Engineer: A phenylalanine on a loop, with acidic residues nearby, marks this site on our target, an SMI1/KNR4 family protein from Pseudomonadota. The binder is a nanobody, numbered sequentially along its chain.

Target: MEGGRDGQFWCKGARNAAQTPRFHHRKPGMTKPYLYDASILPKDFTLPKSYVELALSQNQPDLSPWELLFLDVPRSSSYYGAMLQRYPDKPLVPFAIANDESGLFNDGYVVLACFDGNDKSGNPTIYYHDYGSDQHVHWSDRYCIPNFDEWLRVEGEESARYKASRAEDDSI

Starting nanobody: QVQLVESGGGLVQAEGSLRLSCLVSGDTSNPFFQGWYRQAPGKQREFVARINRFGMLVYADSVRGRFTISKDNSKKTLYLQMGSLQPEDTAVYYCRLYDLGDYWGQGTQVTVSS

Analyst: That loop residue is the target's Phe105. All structures and binding changes here are computed, reflecting how a prediction rates each variant's interface, and none is measured. Each mutation is made in the nanobody and compared with the parent, the best design so far.

Engineer: What does serine in place of Arg53, in CDR2, do?

Analyst: Predicted affinity is much lower. The arginine rests against the target's Phe105 and Glu158 and forms a salt bridge with Glu155. Serine gives no reliable binding pose, probably because it lacks both the reach and the charge for that acidic helix.

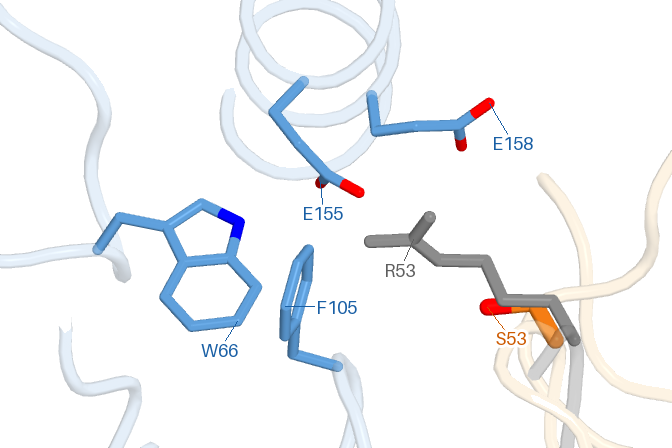
Serine in place of Arg53, overlaid on the parent's pose, with the old side chain gray, the new one orange, and target Phe105, Glu155 and Glu158 blue. Here and below, any dashes link polar atoms that lie close in one sampled model; the description keeps to bonds found in a majority of the models.

Engineer: And methionine in place of Phe32, in CDR1?

Analyst: The modelled interface deteriorates. The ring lies against the target's Phe105, Arg161 and Tyr162, whereas methionine keeps only Phe105. A flexible chain seems a poor substitute for a broad aromatic face.

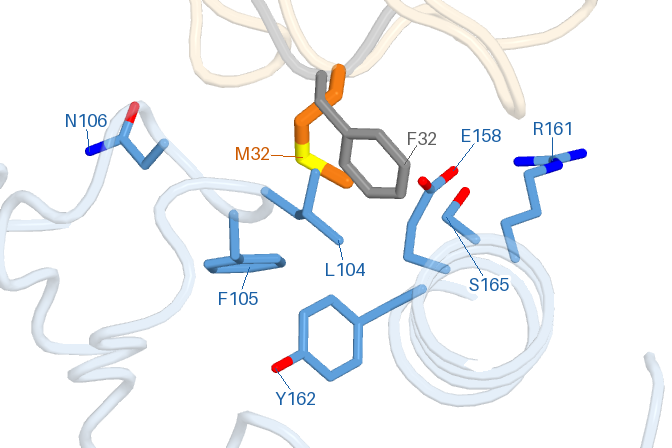
Methionine in place of Phe32, with target Phe105, Arg161 and Tyr162.

Engineer: How about arginine in place of Phe54, in CDR2?

Analyst: It is expected to reduce affinity sharply. Phenylalanine nestles against the target's Val111, Tyr128 and Tyr143, while the variant has no dependable pose. That largely nonpolar patch presumably cannot compensate a charged group for losing its water.

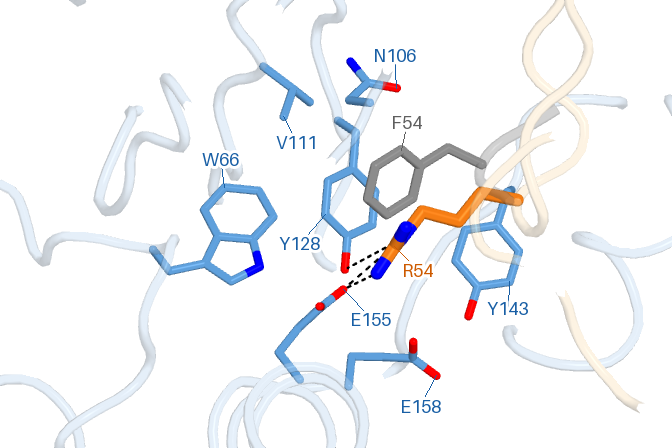
Arginine in place of Phe54, with target Val111, Tyr128 and Tyr143.

Engineer: What about proline in place of Ile51, also in CDR2?

Analyst: The modelled interface deteriorates severely, with no trustworthy pose. Ile51 makes no stable target contact, so the cause is likely indirect. Proline restricts the backbone and lacks an amide hydrogen, which may displace the neighbouring binding residues.

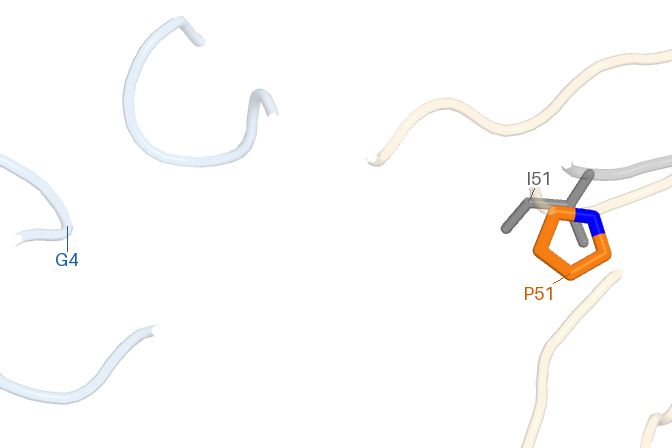
Proline in place of Ile51, with target Gly4.

Engineer: Suppose CDR2 has phenylalanine in place of Met56.

Analyst: Predicted affinity is higher, and this variant becomes the parent. Methionine lies along the target's Tyr128, His129 and Asp130. The ring keeps those contacts and adds Ser133, suggesting that it covers this strand and adjoining loop more fully.

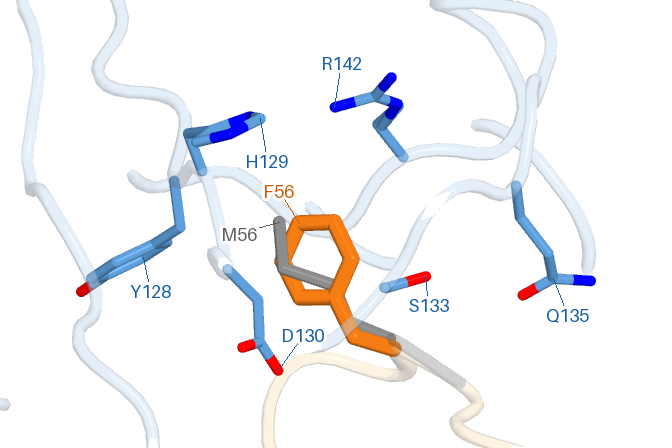
Phenylalanine in place of Met56, with target Tyr128, His129, Asp130 and Ser133.

Engineer: What follows from glutamine in place of Arg50, in CDR2?

Analyst: A large drop in predicted affinity. The arginine forms salt bridges with the target's Asp107 and Asp130, and with glutamine no convincing pose emerges. A neutral amide can donate hydrogen bonds but cannot offset those negative charges, which may explain the loss.

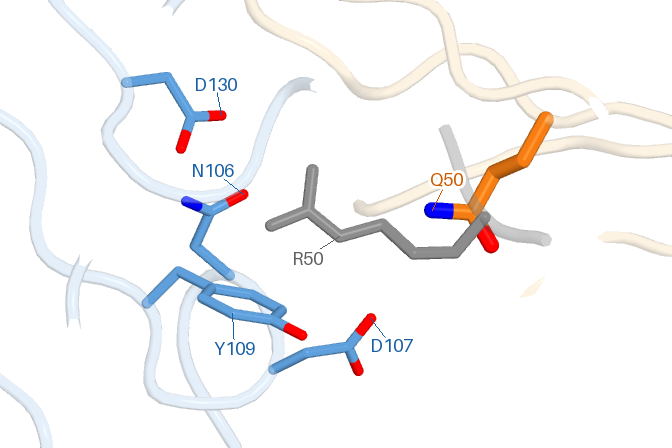
Glutamine in place of Arg50, with target Asp107 and Asp130.

Engineer: In CDR3, what does arginine in place of Tyr98 do?

Analyst: The modelled interface improves, so the mutation is carried forward. Tyrosine leans on the target's Leu104. Arginine does too, and adds a salt bridge to Asp169, while the binder's Phe32 also gains contact with Leu104. A long chain with a positive tip appears to serve both the greasy neighbour and the acidic one.

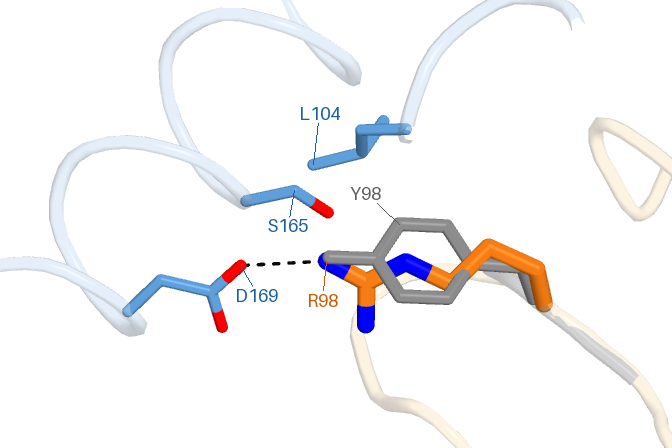
Arginine in place of Tyr98, with target Leu104 and Asp169.

Engineer: And leucine in place of Ile51?

Analyst: Predicted affinity is essentially unchanged, and the parent keeps isoleucine. Neither side chain holds a steady target contact, though the binder's Phe54 now touches the target's Trp66. Leucine presumably preserves the backbone shape that proline disturbs.

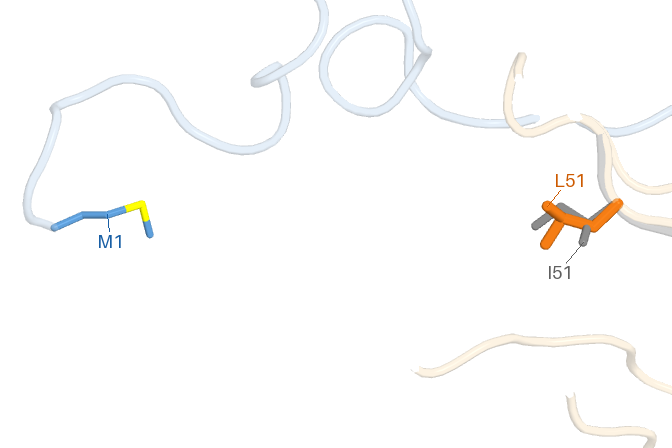
Leucine in place of Ile51, with target Met1.

Engineer: How does methionine in place of Phe32 fare on this parent?

Analyst: Again, predicted affinity is lower. Methionine retains the target's Arg161 and Tyr162 this time but lets go of Leu104 and Phe105, and a new hydrogen bond from binder Asn30 to target Glu158 does not compensate. On either parent, methionine reaches only part of what the ring spans.

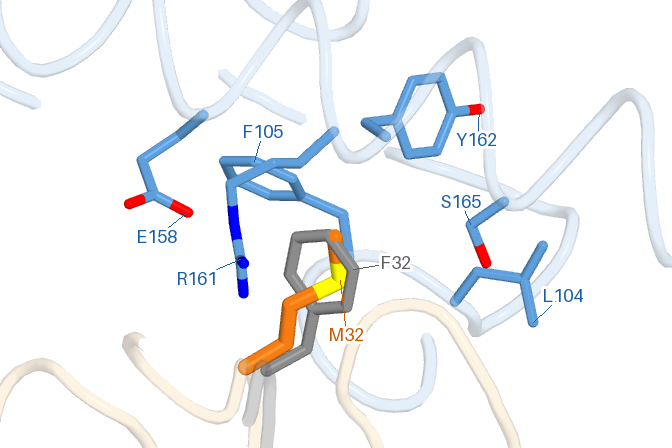
Methionine in place of Phe32, with target Leu104, Phe105, Arg161 and Tyr162.

Engineer: What about lysine in place of Phe32?

Analyst: That is expected to reduce affinity greatly. Lysine only grazes the target's Leu104, Glu158 and Arg161, losing the ring's packing, and the salt bridge from binder Arg98 to target Asp169 disappears. A positive charge probably sits badly among nonpolar side chains and beside Arg161.

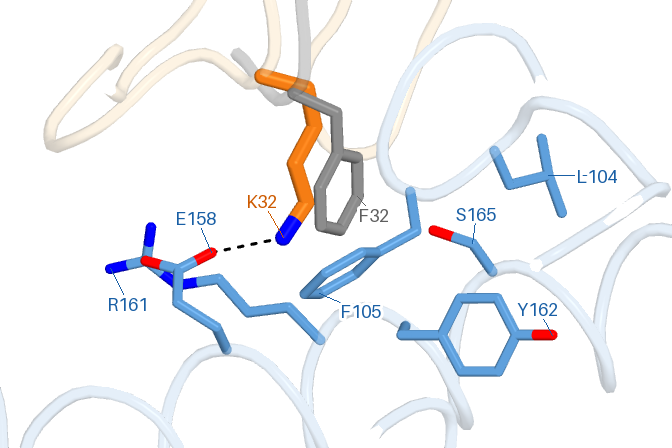
Lysine in place of Phe32, with target Leu104, Phe105, Arg161 and Tyr162.

Engineer: And glutamine in place of Asn30, in CDR1?

Analyst: The modelled interface holds about level, so asparagine stays. Both residues make a backbone hydrogen bond with the target's Arg161, which would explain why a longer side chain matters little.

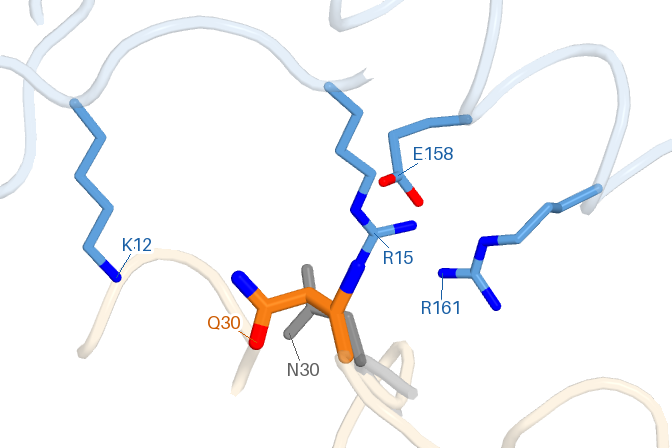
Glutamine in place of Asn30, with target Glu158 and Arg161.

Engineer: What happens with arginine in place of Val58, in CDR2?

Analyst: It is expected to enhance affinity, and this becomes the parent. Arginine preserves valine's contacts with the target's Tyr109 and Gly132 and adds a salt bridge to Asp107. Elsewhere, binder Leu100 meets target Ala164, while binder Phe56 leaves target His129. The gain plausibly comes from adding a complementary charge without giving up local packing.

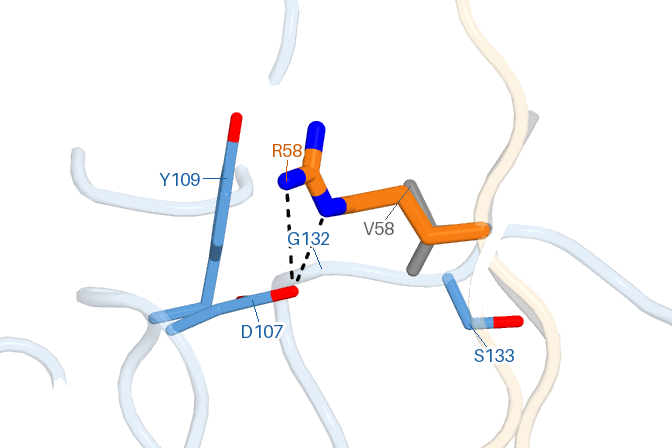
Arginine in place of Val58, with target Asp107, Tyr109 and Gly132.

Engineer: Does lysine in place of Arg50 change anything?

Analyst: Yes, predicted affinity is lower. Lysine keeps the salt bridge to the target's Asp107 but loses the one to Asp130. The pose shifts, and the binder's Phe32 slips off the target's Phe105. Charge alone seems insufficient, since arginine's broad, forked tip can span both aspartates.

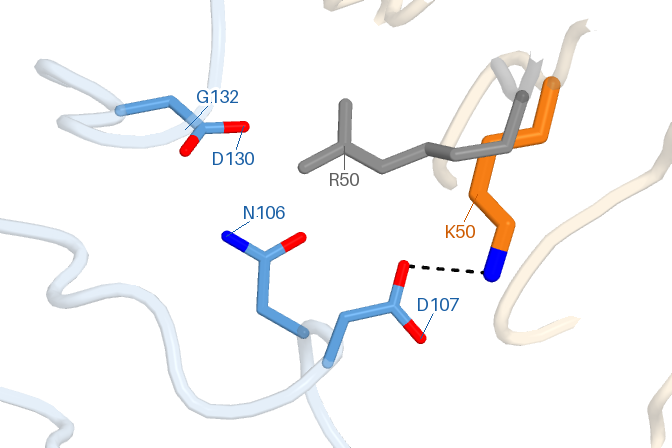
Lysine in place of Arg50, with target Asp107 and Asp130.

Engineer: And proline in place of Leu57, in CDR2?

Analyst: Here the modelled interface deteriorates. Leucine makes backbone hydrogen bonds with the target's Ser133 and Gln135. Proline keeps the first and still touches Gln135, but that hydrogen bond is gone, perhaps because proline has no amide hydrogen to donate.

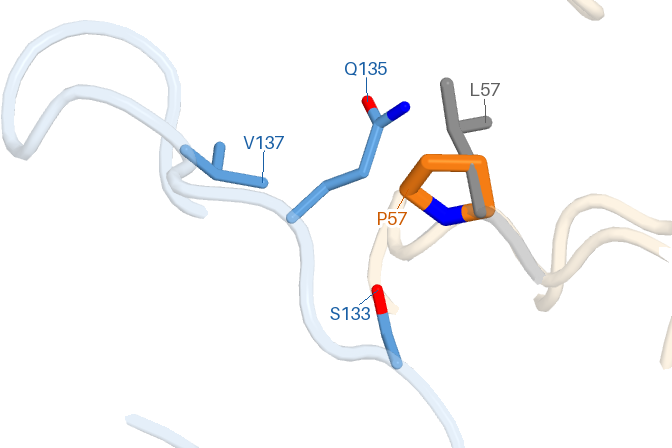
Proline in place of Leu57, with target Ser133 and Gln135.

Engineer: What does glutamate in place of Arg98 do?

Analyst: Predicted affinity is far lower. Glutamate holds no steady contact, giving up the target's Leu104 and Asp169. The binder's Phe32 also loses target Leu104 and Tyr162, and binder Arg50 loses its bridge to Asp130. Repulsion from Asp169 is a likely trigger, consistent with arginine outperforming neutral tyrosine here.

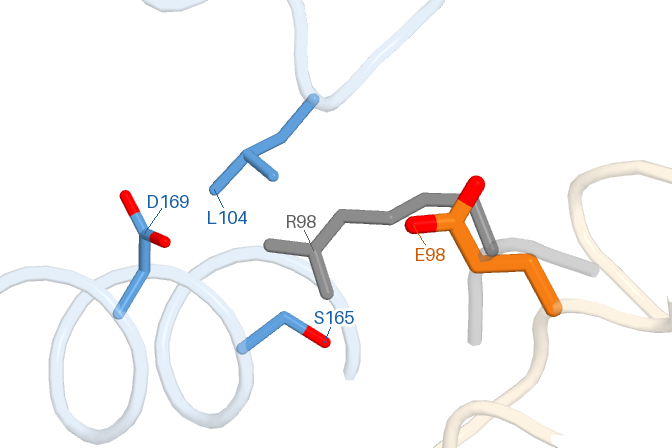
Glutamate in place of Arg98, with target Leu104 and Asp169.

Engineer: Which design comes out best overall?

Analyst: The one with phenylalanine in place of Met56, arginine in place of Val58 and arginine in place of Tyr98. Its interface is confidently modelled, and its predicted affinity is much higher than the starting nanobody's.

Final nanobody: QVQLVESGGGLVQAEGSLRLSCLVSGDTSNPFFQGWYRQAPGKQREFVARINRFGFLRYADSVRGRFTISKDNSKKTLYLQMGSLQPEDTAVYYCRLRDLGDYWGQGTQVTVSS

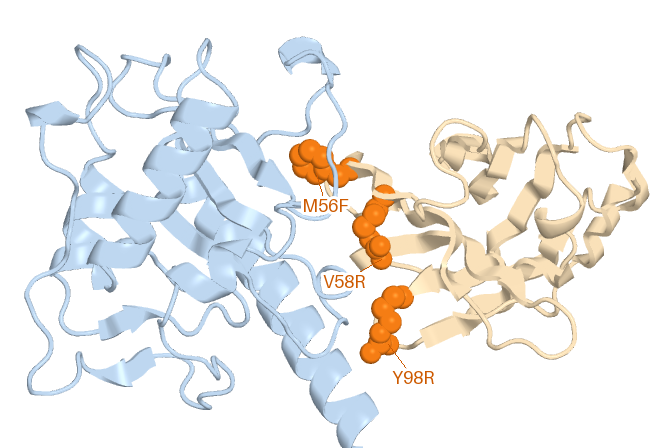
The whole final complex, with the target pale blue, the binder pale orange, and the side chains that differ from the start as orange spheres.

Engineer: So what does this target want from a binder?

Analyst: The predictions favor arginines facing its acidic residues: binder position 50 between Asp107 and Asp130, 53 at Glu155 and Glu158, 58 at Asp107, and 98 at Asp169. They also favor phenylalanines: position 32 against the target's Leu104, Phe105, Arg161 and Tyr162, 54 against Val111, Tyr128 and Tyr143, and 56 along Tyr128 and the neighbouring loop. Positions 30 and 51 tolerate the conservative mutations tried.

The changes they disfavor are a positive charge at 32 or 54, methionine at 32, a negative charge at 98, serine at 53, glutamine or even lysine at 50, and proline at 51 or 57, where the backbone appears to matter.